The site on this cupin type-2 domain-containing protein from Haloarcula posed a problem of mixed chemistry. Its surface, mostly loops, was crowded with aspartates and interspersed with prolines, so an antibody Fv had to accommodate carboxylates, exposed backbone and small nonpolar patches side by side. All structures and binding effects described here came from a predictive model, and none was measured in a laboratory.

Target sequence: MGYHHFAVDDIEPTPDRPSVQRSISDAAGLDNAAVNVYEVAPGDDIPLAYHYHDDQEELFYVLSGTLAVETPEGTYEVDENEVFVVEPDSPQRAHNPESATESVKTIVIGAPAVDDVHPYDPE

Starting Fv: VH: QVQLLQSGAELVRPGSSVKISCKASGYGSTRARIHWVKQRPGQGLEWIGQILPYNDKTHYNGNFRDKATLTADKSSSTAYMHLSSLTSEDSAVYFCARRNLDSLQLRYWGQGTLVTVSA VL: DIQMTQSPASLSVSVGETVTITCRASENIYKYLIWYQQKQGKSPQLLVYAAKYLADGVPSRFSGSGSGTQYSLKINSLQSEDFGSYYCQHVLRIPPTFGAGTKLEIK

Here is the predicted structure of the unmutated complex.
Amino acid sequence: MGYHHFAVDDIEPTPDRPSVQRSISDAAGLDNAAVNVYEVAPGDDIPLAYHYHDDQEELFYVLSGTLAVETPEGTYEVDENEVFVVEPDSPQRAHNPESATESVKTIVIGAPAVDDVHPYDPE
Amino acid sequence: QVQLLQSGAELVRPGSSVKISCKASGYGSTRARIHWVKQRPGQGLEWIGQILPYNDKTHYNGNFRDKATLTADKSSSTAYMHLSSLTSEDSAVYFCARRNLDSLQLRYWGQGTLVTVSA
Amino acid sequence: DIQMTQSPASLSVSVGETVTITCRASENIYKYLIWYQQKQGKSPQLLVYAAKYLADGVPSRFSGSGSGTQYSLKINSLQSEDFGSYYCQHVLRIPPTFGAGTKLEIK
């Protein structure tokens, strides 16, 4: 049990990812939620293209830029200081379009913090 | 640092069974799926199945559904694969492997467990 | 199940040569394609993910490409440490099957 205080920029990026992910939950050793800060260049995805989770709820809180989220129901644009929440078993593709003029910075929270992801076949 | 440590080599008779262990350490050790992969001598990789220790949910390659049973013990961060009704076709190296959370690639691999089925 | 057809099965080449290994999926896998390298007697190691991204620490002489059903791994200017076996894997759905492998040998 303890307290943690650090700058997100001092967290080493997680290896083997197309967008820059800095994991607060890994750095602090948290078990209950995955808490990550992403910086997403134009044309990049977070962190997986089109996917869904069995049990994990996901929340995107956009710090800067505009996040595009594709779903089977259509595309959402999530602006600075807005949130997008994804229930389990709900396919989505969060990304920064190639046409964007700036990076997107967002906090992404997934609870429970488990590897229950599945790629989604859009066809 | 994530590590996967497998149990040692097994020499067993046809018709018997064997249980291989894979002890995970490091971040996310009970929250990541543990995958199991077979490799017969001089042959390629075959995906056997996966287990999520968090909730014991399993998925199997249909070719292994009657051969392999995957279990896990969260308290020891250990996954197990039980192989039944062994034949010479089951002689292989068996690997466990896992992903980073929120990824699809098998970043971390155990050292492998050699199983030899011999009369 | 999605079948992965990998070619060639083996290849004899010299240090400094350029090689290309191909992997064909029986259906579109949307770049959900991983490449692994396995040296004799060792566990597989991650090489390429999402068809084209190099795992951290992988030399830039390796590159992955492809889309749809056709994928390639290219090794420029082969080094002595590159000999071994290479496997593709799709990760679109269960079972995430492997290709049969390519054994890369010294000529």

Residues are numbered sequentially along each chain, without an antibody numbering scheme. Binder residues are marked VH or VL, and each design was compared with the baseline, the best design up to that point.

The first design carried VL Y30L in CDR-L1. It was superior by the score and became the baseline. The tyrosine had hydrogen-bonded to target D121 and rested against P122, whereas leucine simply lay against D121. That hydrogen bond was evidently dispensable, and a compact side chain may have fitted the target's tail more easily.

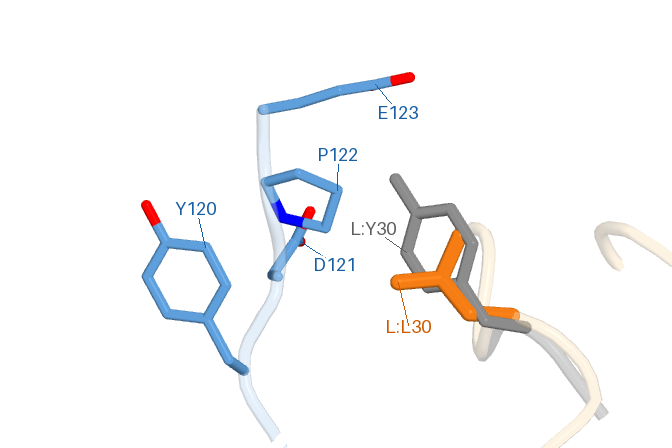
VL Y30L beside target D121 and P122, with the old side chain in gray, the new one in orange and target residues in blue. Here and below, any dashes link polar atoms that lie close in one sampled model; the discussion ignores those that don't recur across predictions.

With VH N55R in CDR-H2 and VL L92Y in CDR-L3, the modelled interface deteriorated. Both original residues had only grazed the target. The arginine now formed a salt bridge with target D55, and the tyrosine packed on P119. However, VH R31 and R33 lost contacts along target V114 to V117, which may have outweighed the gains. Neither substitution could be blamed alone.

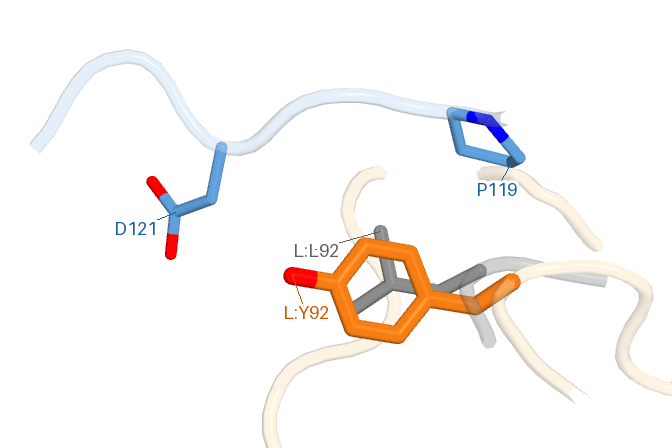
VL L92Y with target P119 and D121.

Pairing VH L101Y with VL D56G gave a design inferior by the score. In CDR-H3, the tyrosine kept the backbone hydrogen bond to target R17, exchanged contacts with A113 and D115 for A34 and V114, and hydrogen-bonded to Q56. In CDR-L2, glycine removed a like charge near target D16 but also the packing on P15. VH R33 lost its salt bridge to target D115 too, so the cost had several possible sources.

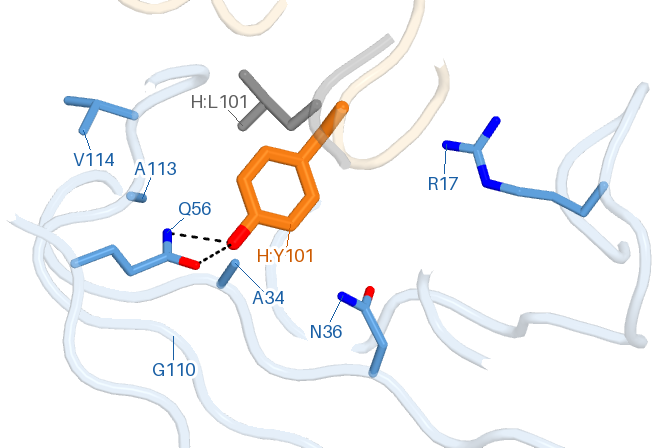
VH L101Y among target R17, A34, Q56 and V114.

Next came VH Y54R and VH L104R, and the modelled interface deteriorated sharply. The tyrosine in CDR-H2 had covered target P112 and V114, and the leucine in CDR-H3 had covered P119. The model could not place the new design reliably, leaving no contacts to interpret. Charged side chains plausibly suited one or both nonpolar patches poorly, despite the surrounding acids.

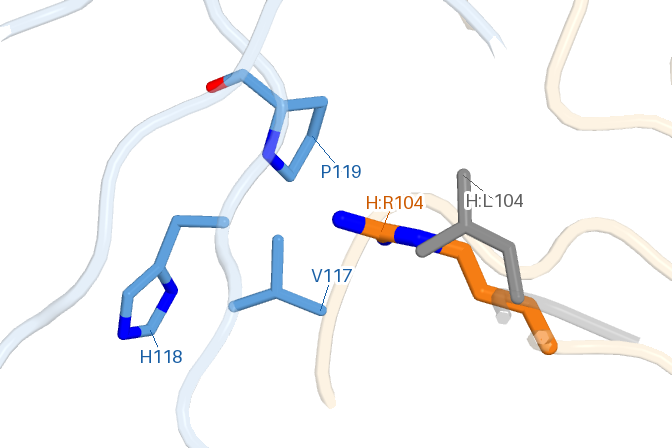
VH L104R shown with target V117, H118 and P119.

VL Y32F, in CDR-L1, left the score essentially level, and the baseline stood. Removing the hydroxyl removed a hydrogen bond to the backbone of target Y50, while the ring stayed on P119. The bond apparently contributed little.

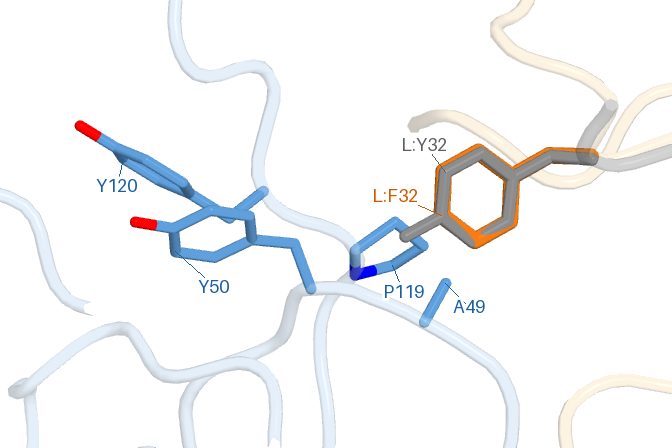
VL Y32F near target Y50 and P119.

The modelled interface improved with VL L92F, which was carried forward. Leucine had only brushed target P119 and D121, but phenylalanine packed on P119, a favorable pairing of a flat aromatic face with a proline ring. This probably explained the gain, which came despite VH R33 losing a hydrogen bond to target V117. Tyrosine had reached the same proline earlier, but alongside VH N55R, so the two rings were never compared cleanly.

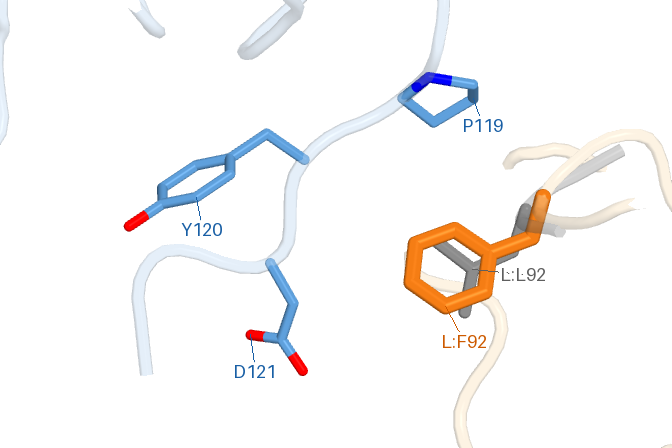
VL L92F next to target P119, Y120 and D121.

On the new baseline, VL Y32F was tried again and made no appreciable difference to the score. The ring touched target A49 as well as P119, and the hydrogen bond to target Y50 again disappeared. The substitution was not kept.

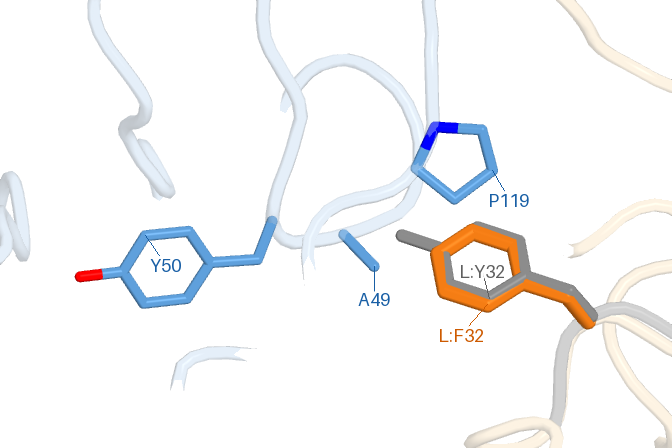
VL Y32F with target A49, Y50 and P119.

A design combining VH R99S and VL Y32I was superior by the score, and both substitutions entered the baseline. Serine gave up the CDR-H3 arginine's salt bridge to target D115 and scarcely reached that residue. Isoleucine kept the contact with target P119 without bonding to Y50. Meanwhile, VH R33 regained its hydrogen bond to target V117, and VH R107 packed on D16. Smaller side chains may have let the loops settle, although the credit could not be divided.

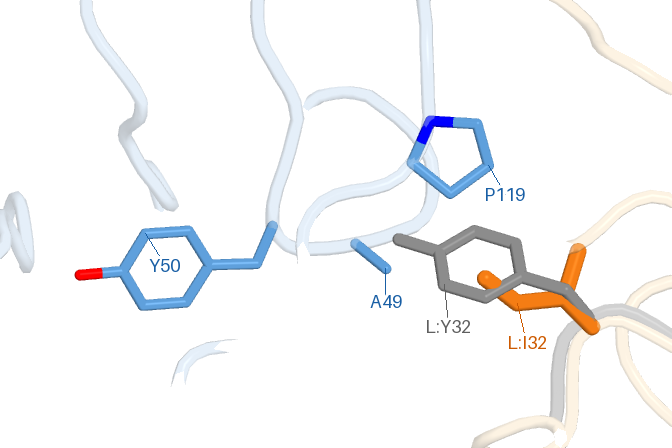
VL Y32I beside target A49, Y50 and P119.

VH D102N together with VL I32F scored about the same as the baseline, and neither was retained. The CDR-H3 aspartate had sat near the like charge of target E58. Asparagine relieved this, packed on target H53, D115 and V117, and hydrogen-bonded to the backbone from V114 to V117. Phenylalanine, like isoleucine, rested on target P119. The contacts did not explain why so much new bonding brought no net gain.

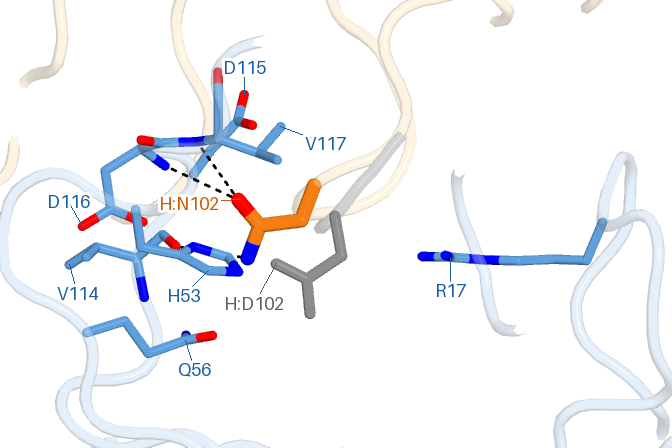
VH D102N amid target H53 and V114 to V117.

The substitutions VH R33Y and VH L104Y made a design far inferior by the score. In CDR-H1, R33 had gripped target D115 through a salt bridge, packing and hydrogen bonds, and had also bonded to the V117 backbone. Tyrosine made only glancing contact there. VH Y104 extended its packing from target P119 to L48 and V117, but this did not compensate.

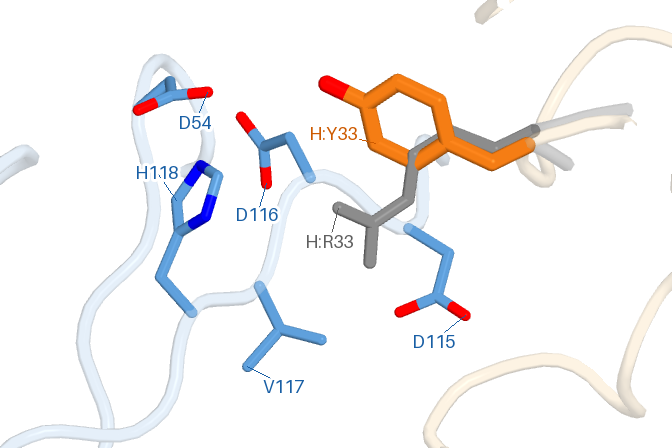
VH R33Y near target D54, D115 and H118.

When VH R33Y was made alone, the modelled interface deteriorated, though less severely. The ring packed on target D115 but made none of the arginine's polar contacts, suggesting that this position needed to hydrogen-bond to the loop. The milder loss also implied that VH L104Y had added to the preceding damage.

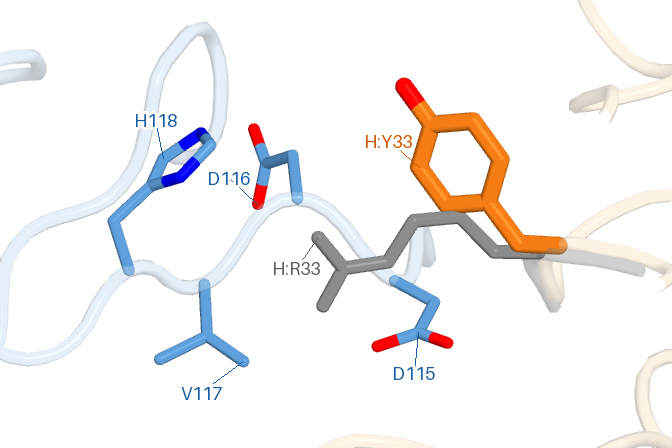
VH R33Y against the target segment from D115 to H118.

With VH N55S and VH D102Q, the design was inferior by a wide margin in score. Serine lost the faint contact with target D55. Glutamine removed the charge near target E58 and made a backbone hydrogen bond to R17, but formed none of the network seen with asparagine. VL Y49 also left target L48. These modest changes did not account for so large a drop.

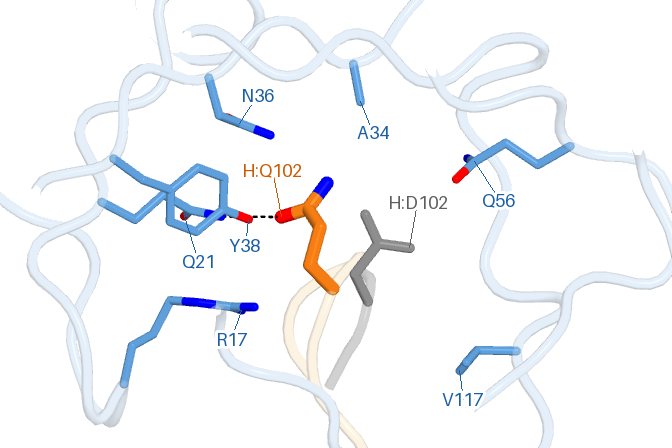
VH D102Q with target R17, Q56 and V117.

VH Y108H and VL Y49W caused a large deterioration of the modelled interface. In CDR-H3, histidine lost a marginal contact with target P15. In the framework, tryptophan still covered target D16, R17 and P18 and hydrogen-bonded to D16, but lost the tyrosine's contact with L48 and its bond to the R17 backbone. VH R107 and VL L46 both stopped packing on target D16, so the larger ring may have disturbed this cluster, though it was not tested alone.

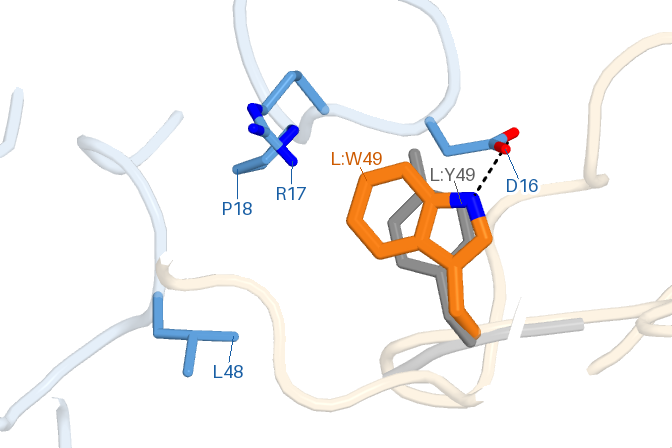
VL Y49W over target D16, R17 and P18.

The score barely moved for VH R31N with VH N100H, and the baseline was unchanged. In CDR-H1, asparagine reproduced the arginine's hydrogen bonds to the backbone of target D31, A113 and D115 and its packing on A113 and V114, suggesting that charge mattered little there. In CDR-H3, histidine turned a light touch on target T14 and P15 into packing, without a net benefit.

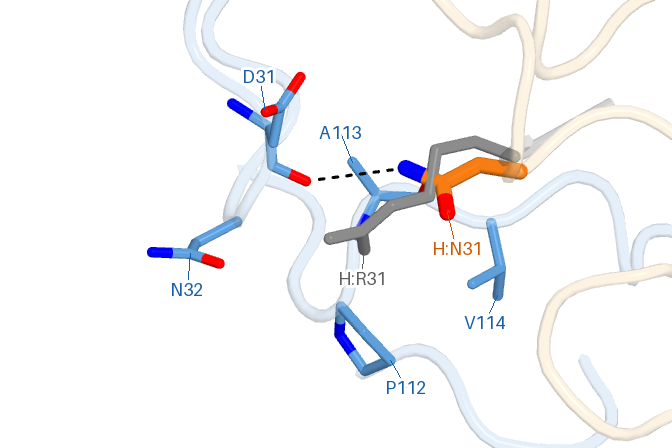
VH R31N beside target D31, A113 and V114.

VH R107H, in CDR-H3, proved inferior by the score. Arginine had both packed on target D16 and formed a salt bridge with it, while the shorter, mostly neutral histidine offered only a hydrogen bond. Reach and positive charge both seemed useful at this aspartate.

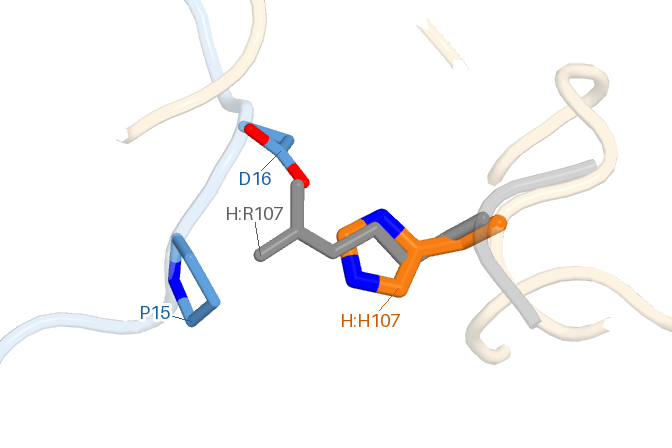
VH R107H with target P15 and D16.

With VH R33N and VH N100Y, the modelled interface improved, and both were kept. Asparagine gave up the salt bridge to target D115 and the bond to V117 but, unlike tyrosine at position 33, hydrogen-bonded to both the side chain and the backbone of D115. VH Y100 replaced a tenuous contact with packing on target T14 and D26 and a hydrogen bond to D26. Either substitution could have driven the gain, but position 33 evidently could do without a charge in this setting.

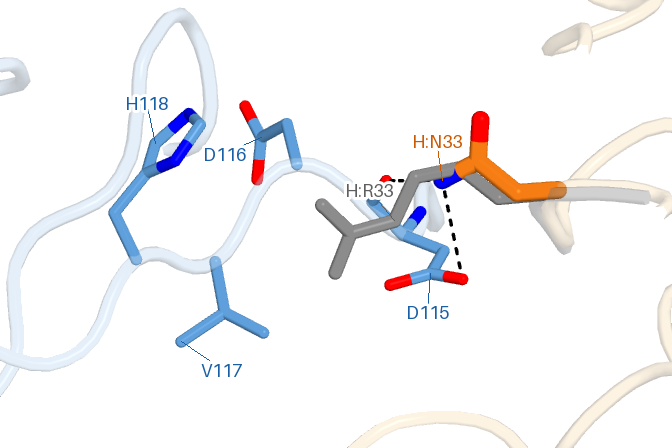
VH R33N at target D115, D116 and V117.

That design was the best overall, far superior by the score to the start, and its interface was predicted with confidence. It carried VH R33N, R99S and N100Y, and VL Y30L, Y32I and L92F.

Final Fv: VH: QVQLLQSGAELVRPGSSVKISCKASGYGSTRANIHWVKQRPGQGLEWIGQILPYNDKTHYNGNFRDKATLTADKSSSTAYMHLSSLTSEDSAVYFCARSYLDSLQLRYWGQGTLVTVSA VL: DIQMTQSPASLSVSVGETVTITCRASENILKILIWYQQKQGKSPQLLVYAAKYLADGVPSRFSGSGSGTQYSLKINSLQSEDFGSYYCQHVFRIPPTFGAGTKLEIK

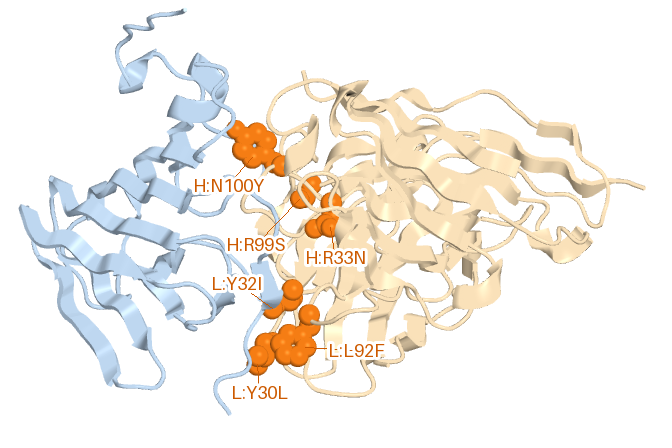
The final complex, with the target in pale blue, the binder in pale orange and side chains that differ from the start as orange spheres.

Taken together, the predictions favored selective use of charge on this acidic site. Target D16 was better served by arginine than histidine at VH 107, with VL L46 and Y49 packed around the same loop and VH L101 and D102 bonding to the R17 backbone. The target loop from A113 to D115 called for hydrogen-bonding partners at VH 31 and 33, where asparagine sufficed, and serine was acceptable at VH 99. VH Y27 and Y100 supplied aromatic packing and hydrogen bonds at target S25 and D26.

Elsewhere the predictions favored nonpolar cover: phenylalanine at VL 92 and isoleucine or an aromatic ring at VL 32 against target P119, leucine at VL 30 against D121, and VH Y54 over P112 and V114. They argued against tyrosine at VH 33 and, less certainly because the substitutions came in pairs, against arginine at VH 54, arginine or tyrosine at VH 104, glutamine at VH 102 and tryptophan at VL 49. An added salt bridge or hydrogen bond was not by itself a reliable sign of stronger predicted binding.